# A nanobody against CutA

The starting design was a nanobody (VHH) set against CutA, a divalent-cation tolerance protein from Vampirovibrio.

Target sequence: MTLTENPDACIVLVTCGHLAEAEMIARSIVTEKLAACVNLIGEDSPIRSFYQWNGKLEESLEILLLIKTRLPLLEALQNRIRELHAYEVFEFMVLGIQAGSPDYLAWLTEGTMKA

Starting design: QVQLQESGGGLVQAGGSLRLSCAASGTISSFRFMGWYRQAPGKERELVAGITKYGGPFYADSVKSRFTISRDNAKNTVYLQMNSLKPEDTAVYYCAAGKGLRRAPQYWGQGTQVTVSS

A model of the two together, with the target as the first chain:
Amino acid sequence: MTLTENPDACIVLVTCGHLAEAEMIARSIVTEKLAACVNLIGEDSPIRSFYQWNGKLEESLEILLLIKTRLPLLEALQNRIRELHAYEVFEFMVLGIQAGSPDYLAWLTEGTMKA
Amino acid sequence: QVQLQESGGGLVQAGGSLRLSCAASGTISSFRFMGWYRQAPGKERELVAGITKYGGPFYADSVKSRFTISRDNAKNTVYLQMNSLKPEDTAVYYCAAGKGLRRAPQYWGQGTQVTVSS
Repeated sequence: MTLTENPDACIVLVTCGHLAEAEMIARSIVTEKLAACVNLIGEDSPIRSFYQWNGKLEESLEILLLIKTRLPLLEALQNRIRELHAYEVFEFMVLGIQAGSPDYLAWLTEGTMKA
Repeated sequence: QVQLQESGGGLVQAGGSLRLSCAASGTISSFRFMGWYRQAPGKERELVAGITKYGGPFYADSVKSRFTISRDNAKNTVYLQMNSLKPEDTAVYYCAAGKGLRRAPQYWGQGTQVTVSS
């Protein structure tokens, strides 16, 4: 079995303060073919986040979106999420995919192609 | 300084409707986020609905299809149309707004009571 190495596929990490918000973003970006798939993590047990904000240690409960998409779409994806996201400063962290199965990567590409 | 003022709460029979309004006053021309939260006795405050200035509404599952959030950016006002009200919707409803801070909304109203009788 041969993996496809160094595909243009990537994973984008985004966090939201509410499950309802995360669901709305996920539905929008998949429907608009800006992502092939979105996993929501934290529906039953929200993620605890710790960070500094305005010089104060903050703690919050969040939902993590794992967004499967392609490198050429990142600018459009970020701009769309900026419109939808309740945070002014939101996480948008891109992870490259070193290798993946050819059938899944083909499916991902097909799901993010506009007509 | 920013002030949020809710209106439209009250007593209503199950199956009825109410419309809440929240106007923001002060020197801030707009908020990225405006929304509604509620707190029933003995429960934690929970999100009901939120909306951004670009029109991305989102709703808690318990109120989907029954409640509609909207906003008037020119008036810095957010509305919550509540239809098909149930006794479980009884709570103090709070307006909330933020300048896009990463965390919870920065500004809160005083709250308005909504009571739904069976």

Residues are numbered sequentially along each chain, not by an antibody scheme. All structures and outcomes described here were computed, and none was checked by experiment.

The nanobody's CDR1 lay against the target's 85–88 loop, while CDR2 covered helical surface around Met24 and Glu83. CDR3 reached strands bearing the target's Thr15, Tyr51, Trp53 and Glu62. The binder's framework residues Tyr37 and Leu47 met the target's His18. Each trial was compared with the best design so far, called the parent sequence.

## CDR1 and CDR2

In trial 1, the swap F58G was predicted to be deleterious. The binder's Phe58, in CDR2, had rested against the target's His18, Ala20, Glu21 and Met24, and the glycine variant could not be placed reliably. Removing the ring probably left this patch uncovered.

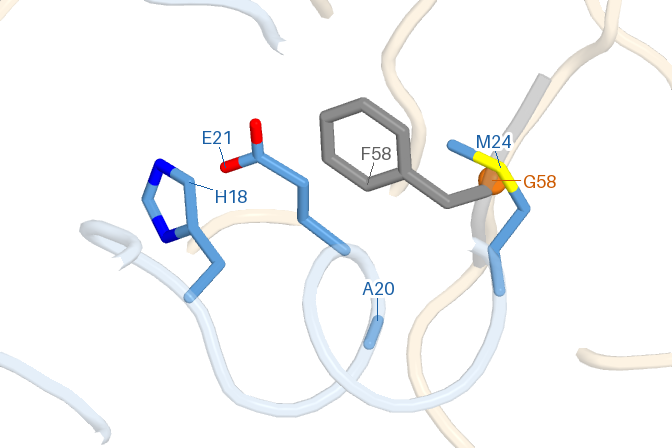
F58G laid onto the earlier pose near His18, Ala20, Glu21 and Met24, with the old side chain gray, the new one orange and target residues blue. Here and below, any dashes link polar atoms that lie close in one sampled model; the discussion ignores those that don't recur across predictions.

Trial 2 paired R32V in CDR1 with Y59V in CDR2 and came out behind in the prediction. The binder's Arg32 had hydrogen-bonded to the backbone of the target's Arg82, His85 and Tyr87 and lain along residues 86–88, whereas Tyr59 only grazed the target's Ala20. The variant's position was uncertain. Valine's side chain cannot form such bonds, making R32V the likelier cause, though the swaps were not separated.

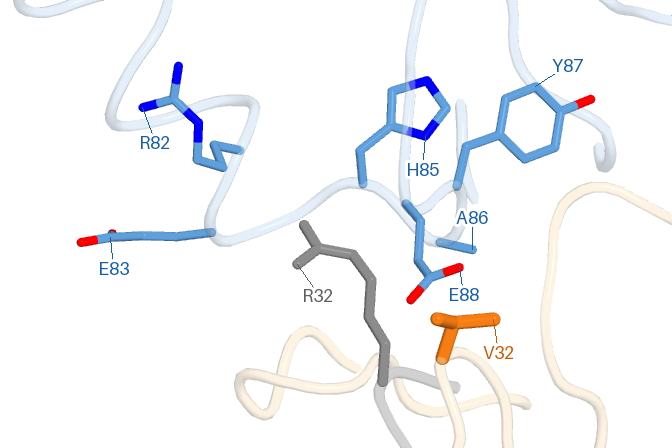
R32V beside the target's Arg82, His85, Ala86, Tyr87 and Glu88.

## CDR3 and the margins of CDR2

Trial 3 combined R102K and P105Y, both in CDR3, and was superior by the score. Like the arginine, the binder's Lys102 hydrogen-bonded to the target's Thr15, lay against Tyr51 and Tyr87, and formed a salt bridge with Glu62. It added a salt bridge to Glu91 and a backbone hydrogen bond to Tyr87. The binder's Pro105 had made no lasting contact, and Tyr105 just brushed the target's His18. Lysine's slimmer tip may have fitted better between the glutamates, but neither swap was tested alone. Both entered the parent sequence.

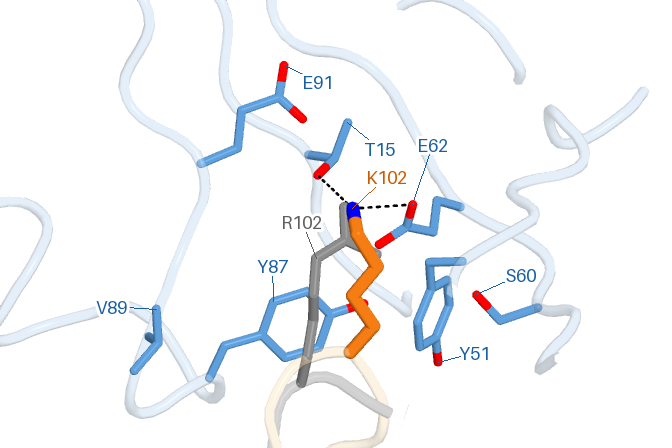
R102K among the target's Thr15, Tyr51, Glu62, Tyr87 and Glu91.

K102L, in trial 4, was predicted to be severely damaging. The lysine's network of contacts gave way to a model with no dependable placement. Leucine offered a hydrocarbon surface for the target's tyrosines but no charge for Glu62 and Glu91, which plausibly explained the drop.

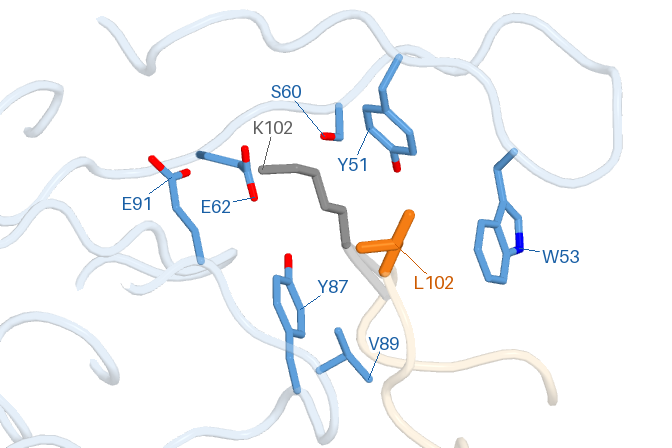
K102L near the target's Tyr51, Glu62, Tyr87 and Glu91.

Trial 5 made the CDR2 swap Y59D, which was predicted to be neutral, so the parent sequence stood. Aspartate, like tyrosine, only skimmed the target's Ala20. This position seemed to contribute little, strengthening the suspicion that Arg32 was the important loss in trial 2.

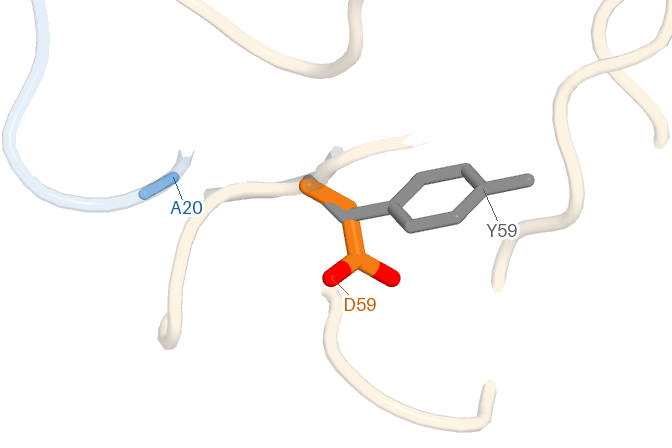
Y59D next to the target's Ala20.

In trial 6, Y54W in CDR2 together with G100T in CDR3 was inferior by the score. The binder's Tyr54 had leaned on the target's Glu83, and Gly100 had lightly touched Tyr87 and Glu88. No clear binding arrangement emerged for the variant. The larger ring may have been crowded, or branched threonine may have disfavored a bend that glycine allowed; the trial could not distinguish these.

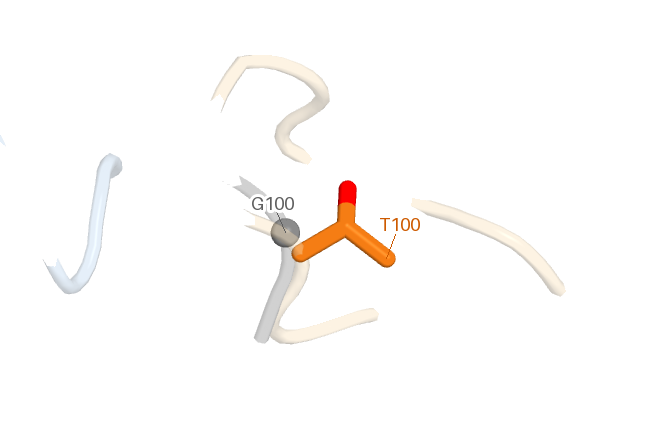
G100T, with no target residue close enough to be drawn.

Trial 7, with P57L in CDR2 and K99E in CDR3, was predicted to be tolerated but was not kept. Old and new residues alike made only glancing contact, position 57 with the target's Met24 and position 99 with its Glu88. The binder's Thr52 gained contact with the target's Ala86. Even a charge reversal near Glu88 made no net difference here, perhaps because the contact was so slight.

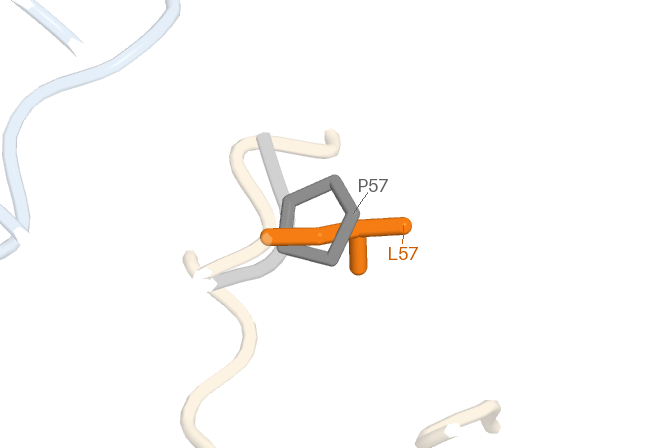
P57L, with no target residue near enough to appear.

Y105I, in trial 8, came out level with the parent sequence and was set aside. Isoleucine lost the faint contact with the target's His18, and the binder's Lys102 no longer rested on the target's Tyr87. An aromatic ring at 105 was apparently dispensable.

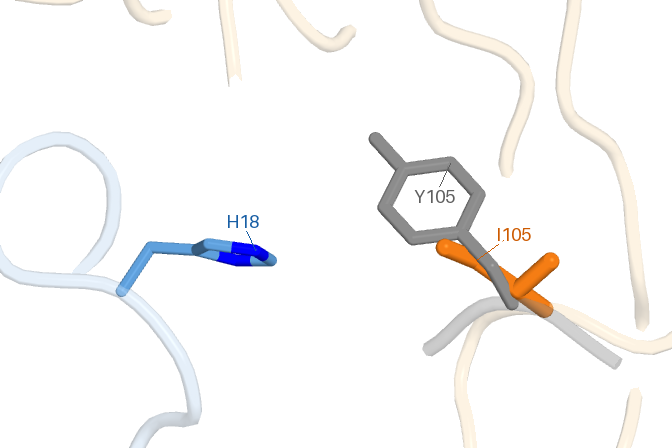
Y105I near the target's His18.

Trial 9 introduced K102F, which was predicted to be deleterious. Phenylalanine stayed against the target's Tyr51 but lost the hydrogen bonds, the salt bridges and the contact with Tyr87. Together with the leucine result, this suggested that hydrophobic contact could not replace a positive charge here.

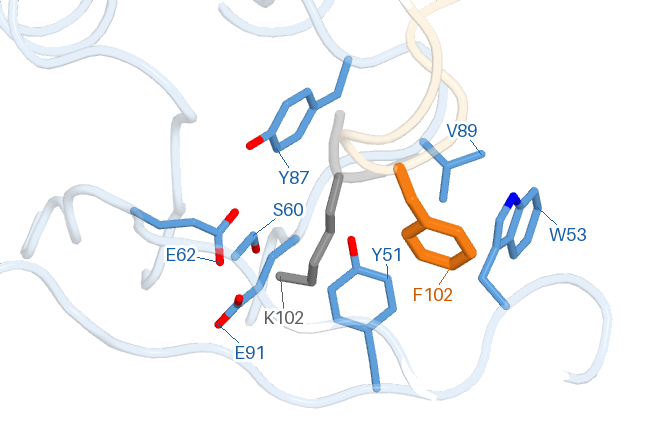
K102F near the target's Tyr51, Glu62, Tyr87 and Glu91.

The swap in trial 10, Y105F, was neutral in the prediction and was not adopted. Phenylalanine grazed the target's His18 just as tyrosine had, so the hydroxyl seemed to add little at this stage.

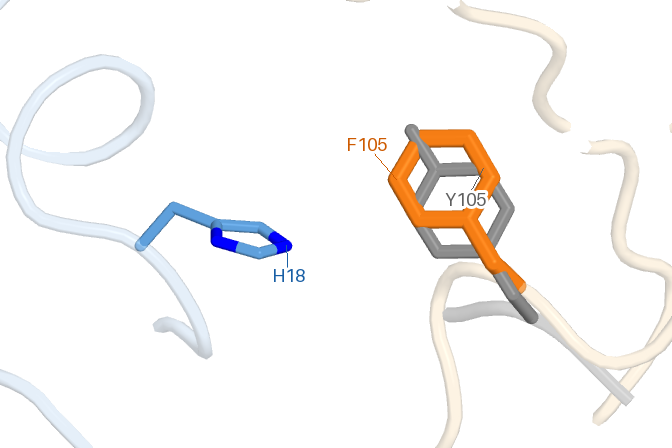
Y105F beside the target's His18.

## The hydrophobic patches under CDR3 and CDR2

Trial 11 tested L101F in CDR3, which was predicted to be advantageous and joined the parent sequence. The binder's Leu101 had contacted the target's Trp53 and Val89; phenylalanine kept both and also reached Tyr51. A broad, flat ring probably covered this largely aromatic patch more completely.

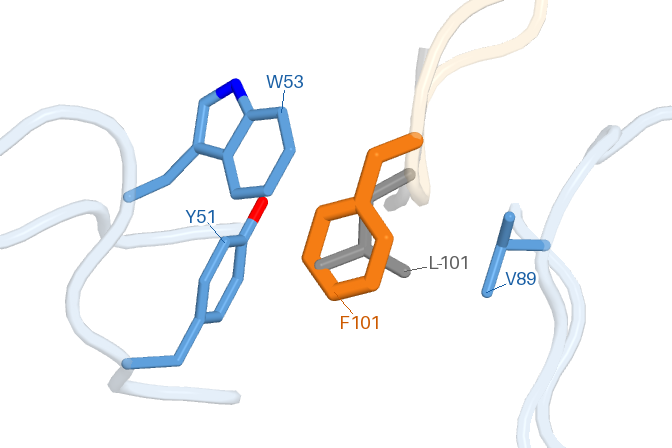
L101F against the target's Tyr51, Trp53 and Val89.

In trial 12, the CDR2 swap G56A was on a par with the parent sequence by the score and was not retained. Glycine had scarcely met the target's Met24 and Leu84, while alanine's methyl group settled against both. The extra contact brought no predicted gain.

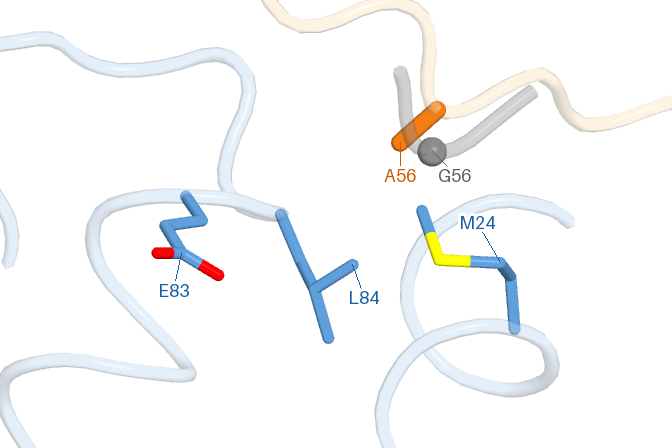
G56A near the target's Met24, Glu83 and Leu84.

F58T, in trial 13, came out far behind in the prediction. In this parent sequence the binder's Phe58 covered the target's Ala20, Glu21 and Met24, and with threonine the nanobody could not be positioned with any certainty. Like glycine, threonine was presumably too small to span this helical surface.

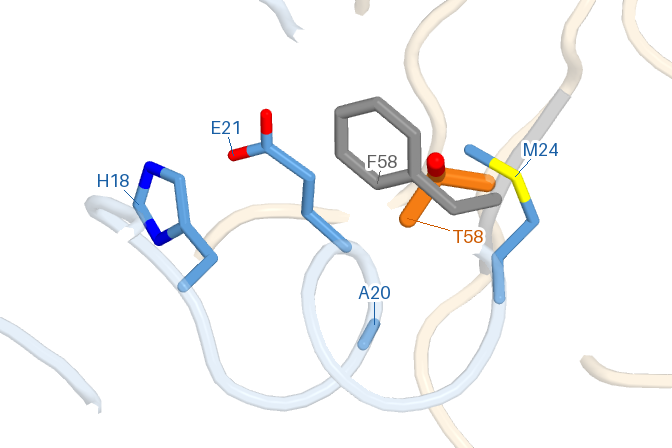
F58T facing the target's His18, Ala20, Glu21 and Met24.

## Along CDR3 and beside Leu84

Trial 14 made the CDR3 swap G98I, which was predicted to be beneficial and was carried forward. Neither residue held a steady contact with the target, but the neighbors shifted. The binder's Lys99 gained a salt bridge to the target's Glu88, and Gly100 exchanged its bond with the backbone of Glu88 for another hydrogen bond to that residue. The binder's Arg32 lost its bond to the target's Tyr87 backbone. Isoleucine may have acted indirectly, by restricting the loop's shape.

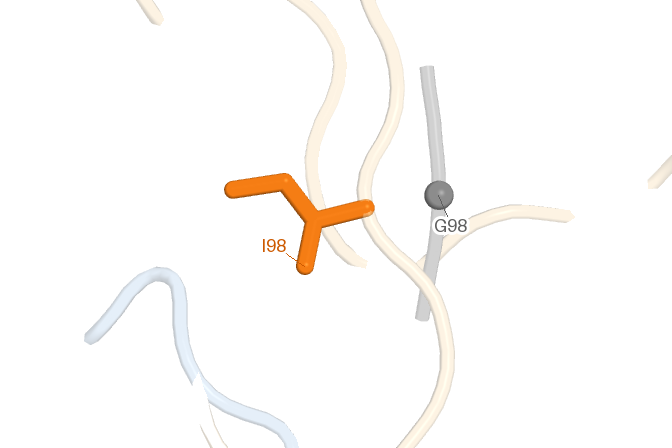
G98I, with no target residue within drawing range.

Trial 15 repeated G56A on the new parent sequence, and it was inferior by the score. Where glycine had brushed the target's Met24 and Leu84, alanine now pressed against Leu84 alone. The binder's Arg32 regained its bond to the target's Tyr87, but the Lys99 salt bridge to Glu88 disappeared. The methyl group may have nudged the nanobody out of an arrangement that had not existed in trial 12.

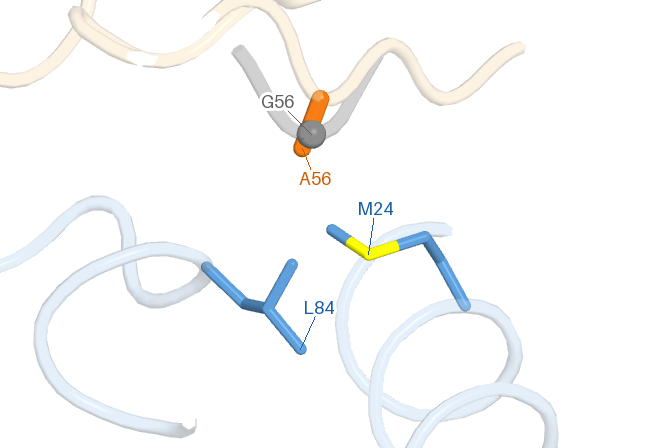
G56A near the target's Met24 and Leu84.

In trial 16, F101D was predicted to be strongly deleterious. Of the ring's partners on the target, Tyr51, Trp53 and Val89, aspartate kept only Trp53. The binder's Lys99 and Gly100 lost their bonds to the target's Glu88, and Lys102 left Tyr51. New contacts from the binder's Arg32 to Tyr87 and Arg103 to Glu62 did not compensate. A small, charged group probably suited this hydrophobic patch poorly, especially near Glu88.

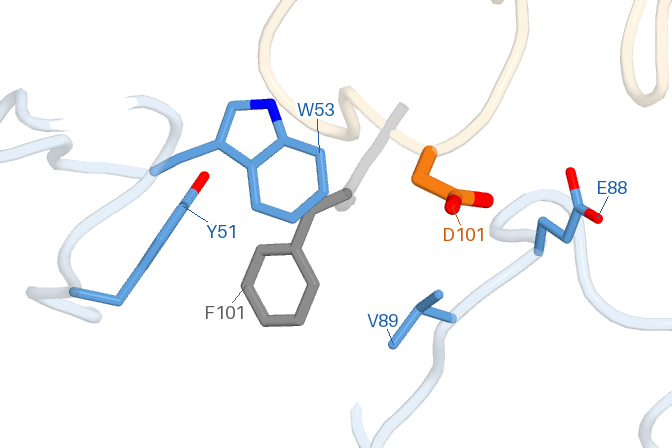
F101D near the target's Tyr51, Trp53, Glu88 and Val89.

The CDR3 swap R103G, in trial 17, came out ahead in the prediction and was kept. The binder's Arg103 had hydrogen-bonded to the target's Leu61 backbone and lain against Tyr87, which glycine hardly touched. Meanwhile the binder's Lys102 recovered its hydrogen bond to the target's Thr15, which had lapsed. Removing a bulky, like-charged neighbor may have let the lysine seat better.

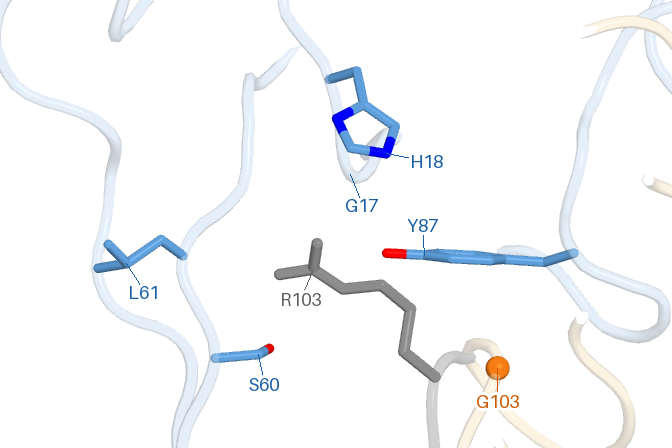
R103G near the target's Ser60, Leu61 and Tyr87.

## The whole interface

The best design carried G98I, L101F, R102K, R103G and P105Y, all in CDR3. It was far superior to the start by the score, although its predicted interface was only moderately confident.

Final design: QVQLQESGGGLVQAGGSLRLSCAASGTISSFRFMGWYRQAPGKERELVAGITKYGGPFYADSVKSRFTISRDNAKNTVYLQMNSLKPEDTAVYYCAAIKGFKGAYQYWGQGTQVTVSS

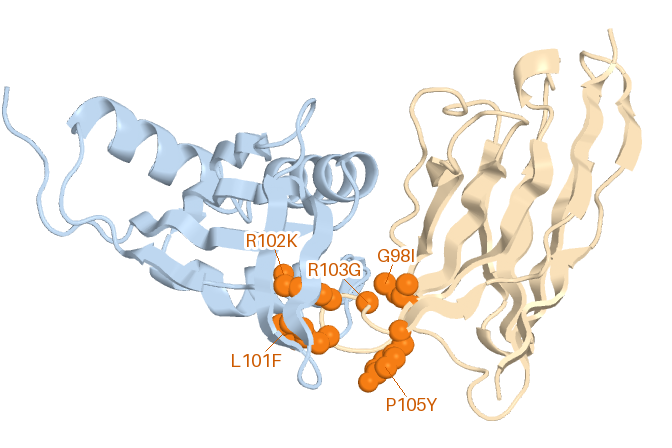
The final complex, with the target pale blue, the binder pale orange and side chains that differ from the start as orange spheres.

In this model the binder's Ile98 touched the target's Ala86, Ala104 met Trp53, and Tyr105 hydrogen-bonded to Asn54. Lys102 retained its salt bridge to Glu62 but not the one to Glu91.

The predictions favored three anchors on the binder: a large ring at 58 over the target's His18 and Ala20–Met24 helix, phenylalanine at 101 on Tyr51, Trp53 and Val89, and a positive side chain at 102 reaching Thr15 and Glu62. Arg32, bonded to the target's backbone, probably served as another. Around these, they favored isoleucine at 98 and glycine at 103, while positions 57, 59 and 105 tolerated the changes made in the neutral trials. They disfavored small residues at 58, an acid at 101, hydrophobic residues at 102 and, once Ile98 was present, even a methyl group at 56.